Scientist: The target is a DUF1707 domain-containing protein from Synechococcaceae cyanobacterium SM2_3_1. The site is a largely helical surface with adjoining strands and loops, and the binder is a nanobody.

Target sequence: MDIASVRAIVDRALADGKLTAAEHDEIEAAILADGVVTVEEMELLESIAEQVRQGQIELIGPDGRPV

Starting nanobody: EVQLVESGGGLVQPGGSLRLSCAASGRTDGVNSMAWFRQAPGQEREFVAGIILRDGETLYADSVRGRFTNSRDNSKNTLYLQMNSLRAEDTAVYYCAAGMFSIPGALIPASAYLYWGQGTLVTVSS

Predicted complex (target, then binder):
């Protein structure tokens, strides 16, 4: 899966400020699909982590509760 | 919040061994991987060893493979790094990190990890 597809998943998650376990799994699967993590994908992972640290994205566990 | 506290660093001669500990506390149910990074003076943090918590898969940087071993205790709240056959080049501050992604640690930049300990200094010197 290419970087544009990964960004689309992230954009949907950002729309409601919540990153679900399913979306998390989709992002990881997309990044690892070809066994190579590109610079663009690394930057996207950094951005996701920063948004979590800043409170822009709330992580939602498999039980539907914030983590 | 997740809190990570490293311990076990110290001064050791080349060829020696140390075991680092990282105690995790707080809301750990969002943590999917843990890793050790290290940073020598004037250098960027570099990945040392990582573990994916779901299945226990452990990955190592090439520079430490065969010498360092990740492990966890039965409580799964403490990550260990057993360091054998230490060399001067292993001198660094060692950091424990915890993150949300279950991607091999060599493929994830340090900034993708959400939680960090304060670091523990390892000095390998004759």
């Amino acid at each position: 899966m290419d970087i544009a597809s990964v960004r689309a998943i992230v954009d949907r998650a950002l729309a409601d400020g919540k990153l679900t376990a399913a979306e998390h799994d989709e992002i990881e699967a997309a990044i690892l699909a070809d066994g190579v993590v590109t610079v663009e994908e690394m930057e996207l992972l950094e951005s996701i982590a920063e948004q979590v640290r800043q409170g822009q994205i709330e992580l939602i566990g498999p039980d539907g509760r914030p983590v | 919040e997740v809190q990570l506290v490293e311990s076990g660093g110290g001064l050791v001669q080349p060829g020696g061994s140390l075991r680092l500990s990282c105690a995790a506390s707080g809301r750990t149910d969002g943590v999917n991987s843990m890793a050790w990074f290290r940073q020598a003076p004037g250098q960027e943090r570099e990945f040392v060893a990582g573990i994916i918590l779901r299945d226990g898969e452990t990955l190592y940087a090439d520079s430490v493979r065969g010498r360092f071993t990740n492990s966890r205790d039965n409580s799964k709240n403490t990550l260990y790094l057993q360091m054998n056959s230490l060399r001067a080049e292993d001198t660094a501050v060692y950091y424990c990190a915890a993150g949300m992604f279950s991607i091999p640690g060599a493929l994830i930049p340090a900034s993708a990890y959400l939680y960090w300990g304060q670091g523990t200094l390892v000095t390998v010197s004759s």

Colleague: All structures and binding outcomes here are computed, not measured. Numbering is sequential along each chain, with no antibody scheme. CDR3 supplies most of the starting interface, and each mutant is made from the running best nanobody and compared with it.

Scientist: What does Gly30Asp in CDR1 do?

Colleague: It is expected to leave affinity about the same. Glycine grazes target Val67, while aspartate rests against both Val67 and Leu59. A charged group probably gains little from such hydrophobic neighbours.

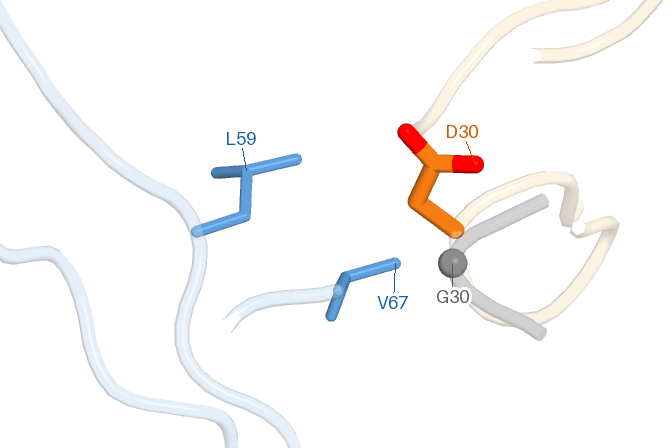
Gly30Asp, with the old residue in gray, the new in orange, and target Leu59 and Val67 in blue. Here and below, any dashes link polar atoms that lie close in one sampled model; the description keeps to bonds found in a majority of the models.

Scientist: And Pro109Arg, in CDR3?

Colleague: That is expected to enhance affinity greatly, and it becomes the running best. Arginine keeps proline's packing against target Met42 and Glu46 and adds a salt bridge to Glu46. The charge pairing seems to outweigh losses elsewhere, including binder Ser111's hydrogen bond to that glutamate.

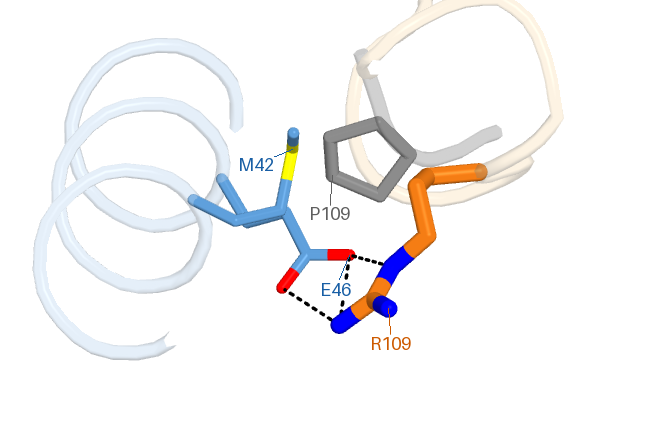
Pro109Arg with target Met42 and Glu46.

Scientist: How does nearby Ala112Ser fare?

Colleague: Reduced affinity is expected. Either residue only brushes target Glu46, Ala49 and Arg53, so the cause may be indirect: binder Ile103 loses target Leu45, and binder Ala106 loses target Met42.

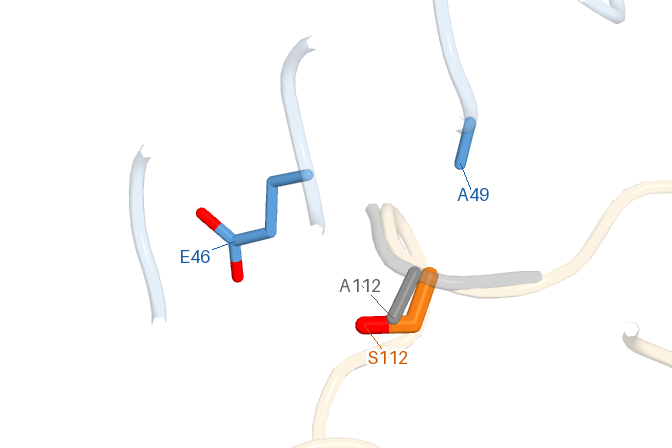
Ala112Ser with target Glu46 and Ala49.

Scientist: What about Phe101Glu, Gly105Gln and Ser111Tyr, all in CDR3?

Colleague: Together they are expected to reduce affinity. Phenylalanine lies against target Glu28, Leu45 and Ile48. Glutamate keeps Leu45 and hydrogen-bonds to target His24, but puts its negative charge near Glu28. Repulsion and lost packing plausibly outweigh the glutamine's new contact with target Val37, though no mutation is isolated here.

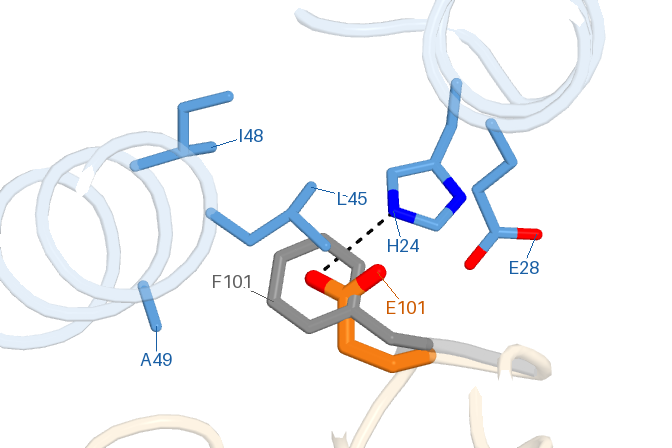
Phe101Glu among target His24, Glu28, Leu45 and Ile48.

Scientist: And Ile103Met, in the same loop?

Colleague: It is expected to reduce affinity sharply. Both side chains meet target Glu28, Ile31, Leu32 and Leu45, so the contacts don't explain it. Isoleucine's stiffer, beta-branched shape may matter.

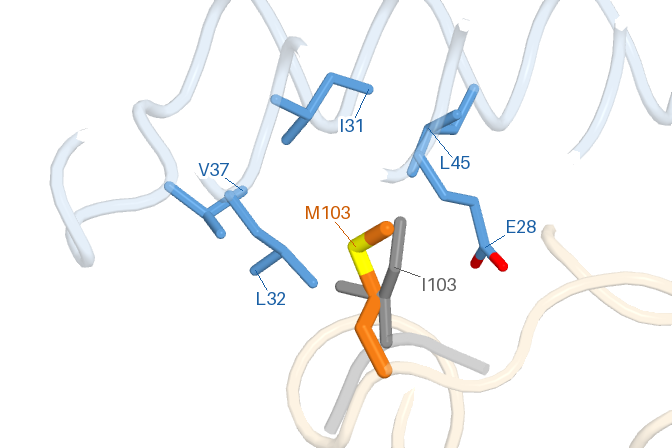
Ile103Met with target Glu28, Ile31, Leu32 and Leu45.

Scientist: Suppose Asp29Leu in CDR1 joins Phe101Ser, Ser102Arg and Tyr113Arg in CDR3?

Colleague: A large reduction in affinity is expected. The mutant can't be placed reliably on the target, so its contacts are unknown. Removing the ring that covers target Leu45 and Ile48 is one possible cause.

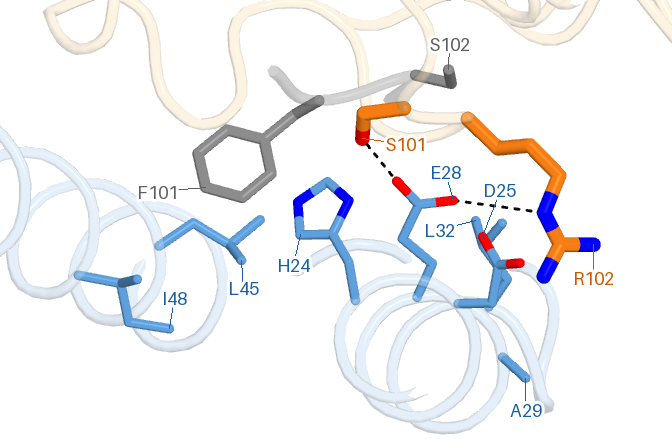
Phe101Ser and Ser102Arg with target His24, Glu28, Leu45 and Ile48.

Scientist: What comes of Ile103Leu, Gly105Met and Leu114Asp in CDR3?

Colleague: This set is expected to reduce affinity greatly. Residue 103 loses target Ile31 and Leu45, while residue 114 loses target Ala49 and brings a charge against Val52. Methionine reaches target Val37, apparently too little to offset two thinned hydrophobic patches.

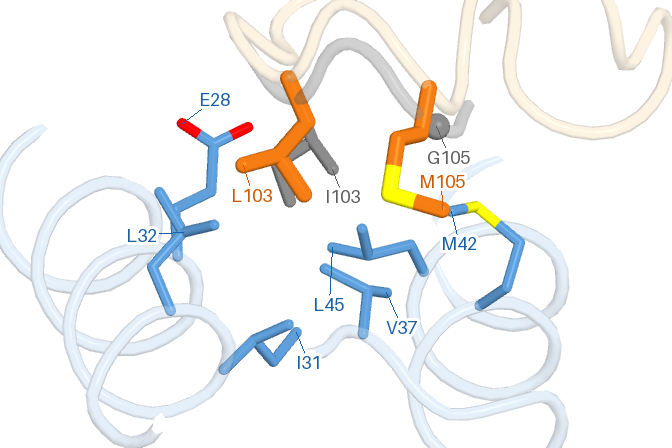
Ile103Leu and Gly105Met with target Ile31, Leu32, Val37 and Leu45.

Scientist: How about Gly30Asn with the CDR3 mutations Ala106Ile, Arg109Pro and Ala112Val?

Colleague: They are expected to reduce affinity. Restoring proline removes the salt bridge to target Glu46, and isoleucine only skims target Met42, where alanine sits snugly. Valine adds packing on target Leu45 and Glu46. The missing bridge is a likely contributor, given Pro109Arg alone.

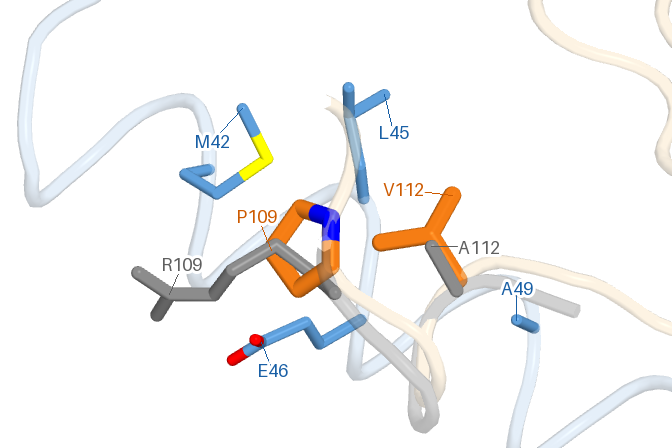
Ala112Val and Arg109Pro with target Met42, Leu45 and Glu46.

Scientist: And Ile103Val, Gly105Thr and Ser111Arg?

Colleague: Expected affinity is essentially unchanged, so the running best stands. Valine, beta-branched like isoleucine, loses target Ile31 but retains Glu28, Leu32 and Leu45. Threonine makes only glancing contact, and arginine adds a salt bridge to target Glu46. Gain and loss may cancel.

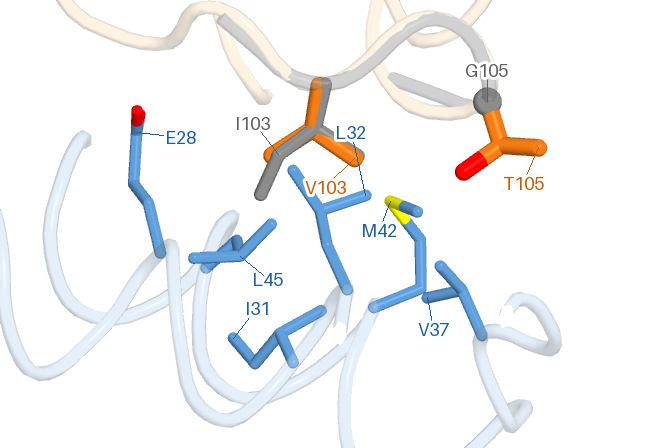
Ile103Val and Gly105Thr with target Ile31, Leu32, Val37 and Leu45.

Scientist: What happens with Gly105Tyr, Ser111Asp and Tyr113Lys?

Colleague: The combination is expected to reduce affinity. The new tyrosine reaches target Val37, and lysine preserves the backbone hydrogen bond to target Arg53. Aspartate, however, sits near target Glu46, which probably repels it, and binder Ile103 loses target Leu45.

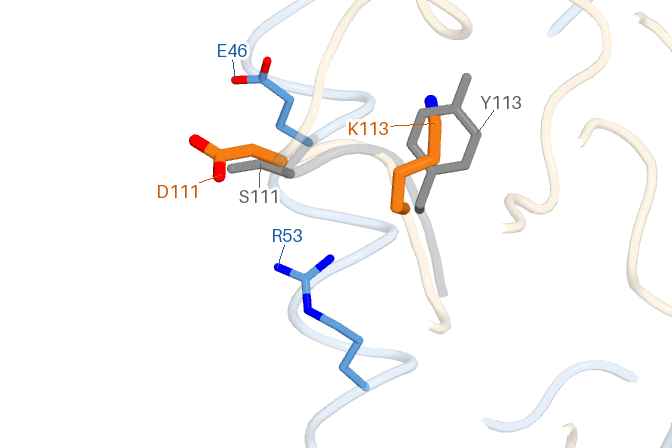
Ser111Asp and Tyr113Lys with target Glu46 and Arg53.

Scientist: What does Phe101Leu do alone?

Colleague: It is expected to reduce affinity substantially. Leucine holds target Leu45 but gives up Glu28 and Ile48, and binder Ile103 comes off Leu45. Hydrophobicity alone seems insufficient here; a broad aromatic ring may both cover the surface and steady the loop.

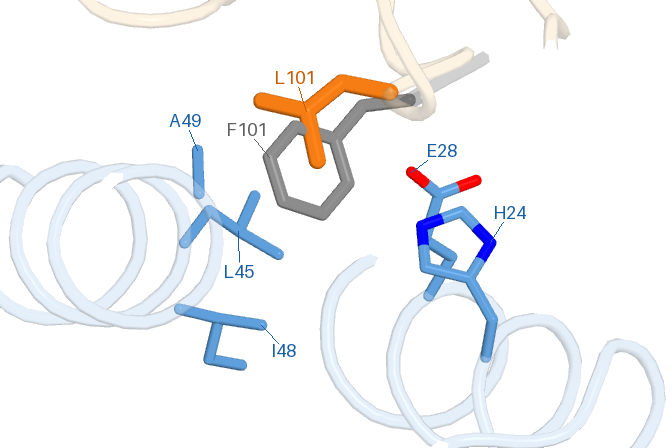
Phe101Leu with target Glu28, Leu45 and Ile48.

Scientist: And Gly30Ser, Gly56Asp, Met100Ile and Ser111Gly, spanning all three CDRs?

Colleague: No appreciable change in affinity is expected, and none is kept. Residue 30 settles against target Val67, while 56 has no lasting contact. Residue 100 stops packing on target His24 and Ile48, and 111 on Glu46. Both keep their backbone hydrogen bonds, which may explain the tolerance.

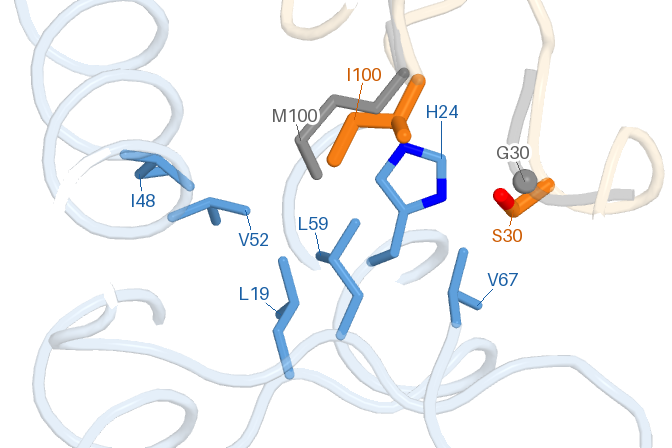
Met100Ile and Gly30Ser with target His24, Ile48, Leu59 and Val67.

Scientist: What if Met100Ile comes with Asp29Ser, plus Ile108Ser and Ala110Val in CDR3?

Colleague: That is expected to reduce affinity. Residue 100 sheds the same packing as before, but now binder Ser111 also loses its backbone hydrogen bond to target Arg53. Residues 108 and 110 stay clear of the target, so they may act through loop shape.

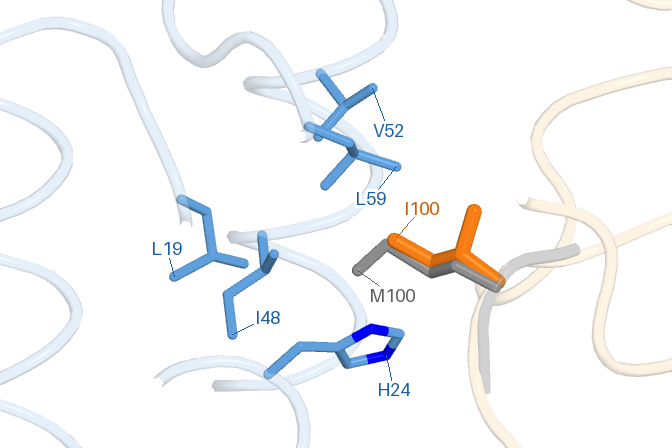
Met100Ile with target His24, Ile48 and Leu59.

Scientist: And Ser111Arg by itself?

Colleague: It is expected to enhance affinity, and joins Arg109 in the running best. Arginine retains serine's packing on target Glu46 and backbone bond to Arg53, while giving Glu46 a second salt bridge. This suggests that Ile103Val and Gly105Thr together masked its benefit earlier.

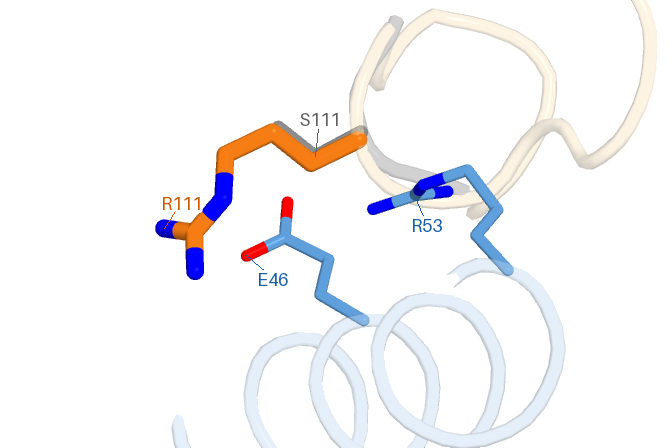
Ser111Arg with target Glu46 and Arg53.

Scientist: How do Gly105Ile, Arg109Asn, Ala112Gly and Leu114Tyr fare?

Colleague: Greatly reduced affinity is expected. Asparagine trades the salt bridge to target Glu46 for a hydrogen bond and loses Met42, while binder Ile103 leaves target Leu45. Those losses probably outweigh gains such as tyrosine's contact with target Leu59, and the glycine may loosen the loop.

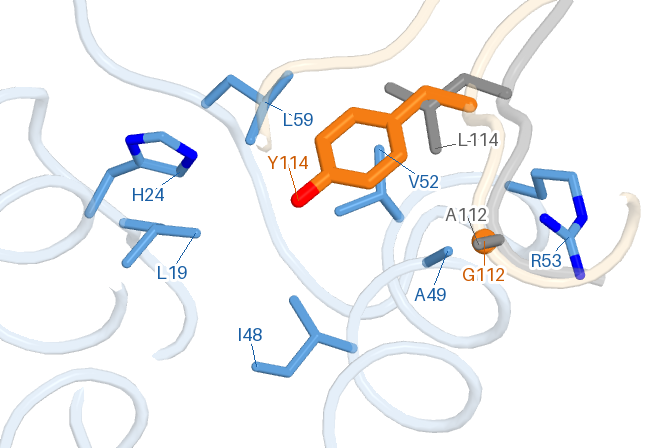
Leu114Tyr and Ala112Gly with target Ala49, Val52 and Leu59.

Scientist: What about Asp29Ser, Asp55Asn and Gly105Ala, one in each CDR?

Colleague: They are expected to enhance affinity, and all enter the running best. Where glycine only grazes target Met42, alanine rests on Val37, and binder Ala106 regains Met42, though a few contacts elsewhere lapse. Residues 29 and 55 make little or no contact, but removing two negative charges may suit this acidic target. The credit can't be divided.

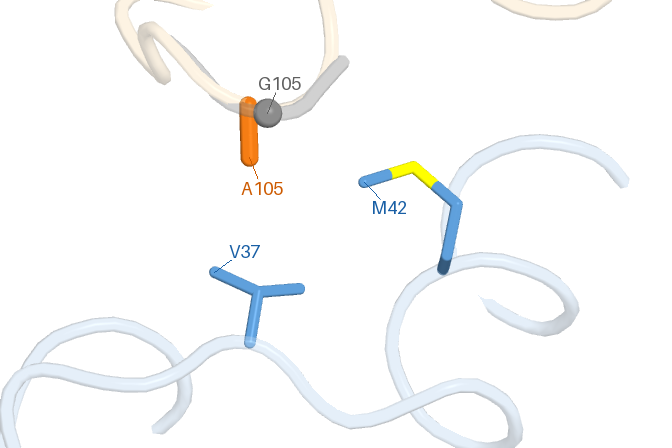
Gly105Ala with target Val37 and Met42.

Scientist: And Phe101Leu, Ser102Gln and Arg111Gly?

Colleague: These are expected to reduce affinity steeply. Leucine again loses target Glu28 and Ile48, and glycine removes a salt bridge to Glu46. Glutamine's new hydrogen bonds to target Asp25 and Glu28 apparently can't compensate.

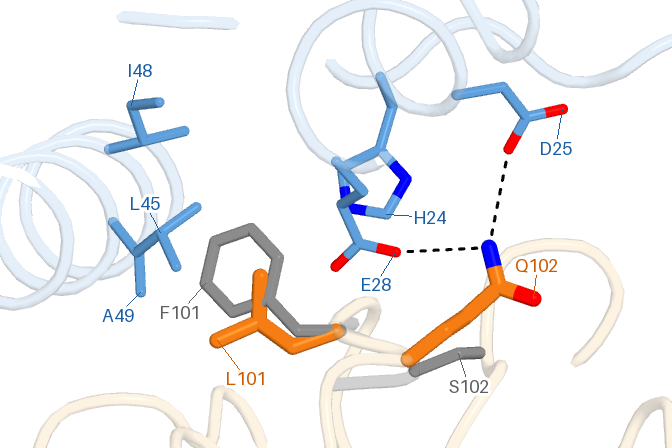
Phe101Leu and Ser102Gln with target Asp25, Glu28, Leu45 and Ile48.

Scientist: What of Gly30Met and Phe101Tyr, with Arg54Ser and Glu57Ser in CDR2?

Colleague: Enhanced affinity is expected, making this the running best. Glycine scarcely reaches target Val67, whereas methionine nestles against Ala21, His24, Gly61 and Val67. Tyrosine keeps target Glu28 and Leu45, exchanges Ile48 for His24, and hydrogen-bonds to Leu45's backbone. Neither CDR2 position has a stable contact, so methionine and tyrosine are the likelier contributors, though neither is tested alone.

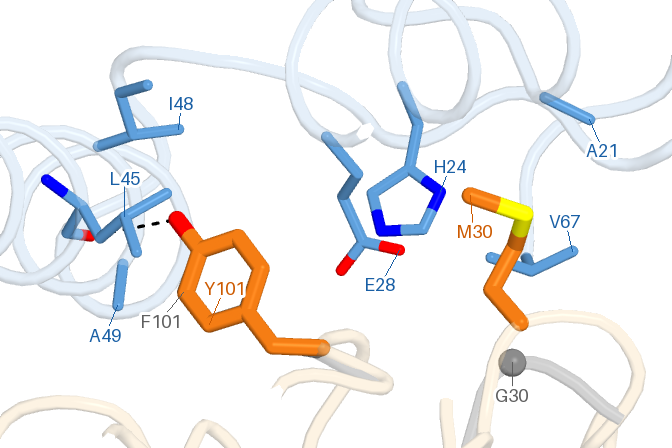
Phe101Tyr and Gly30Met with target Ala21, His24, Glu28, Leu45 and Val67.

Scientist: Which design is best overall?

Colleague: That last one, which is expected to enhance affinity greatly over the start and has a confidently modelled interface. It carries Asp29Ser, Gly30Met, Arg54Ser, Asp55Asn, Glu57Ser, Phe101Tyr, Gly105Ala, Pro109Arg and Ser111Arg.

Final nanobody: EVQLVESGGGLVQPGGSLRLSCAASGRTSMVNSMAWFRQAPGQEREFVAGIILSNGSTLYADSVRGRFTNSRDNSKNTLYLQMNSLRAEDTAVYYCAAGMYSIPAALIRARAYLYWGQGTLVTVSS

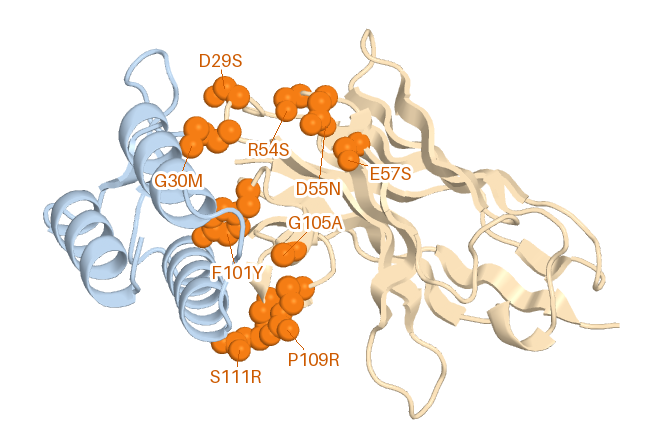
The final complex, with the target pale blue, the binder pale orange, and side chains that differ from the start as orange spheres.

Scientist: So what does this target want from a binder?

Colleague: The predictions most clearly favor arginines at binder positions 109 and 111, both paired with target Glu46. They also favor an aromatic ring at 101 against target Glu28 and Leu45, and isoleucine at 103 beside target Leu32, with valine possibly tolerated. Binder residues 100, 102, 111 and 113 supply backbone hydrogen bonds to target His24, Glu28 and Arg53. Support for methionine at 30, alanine at 105 and leucine at 114 comes only from combined mutations.

They disfavor leucine at 101, methionine at 103 and serine at 112. Less certainly, they argue against acidic side chains at 101 and 111, which face the target's glutamates, or at 114, which faces its hydrophobic Val52.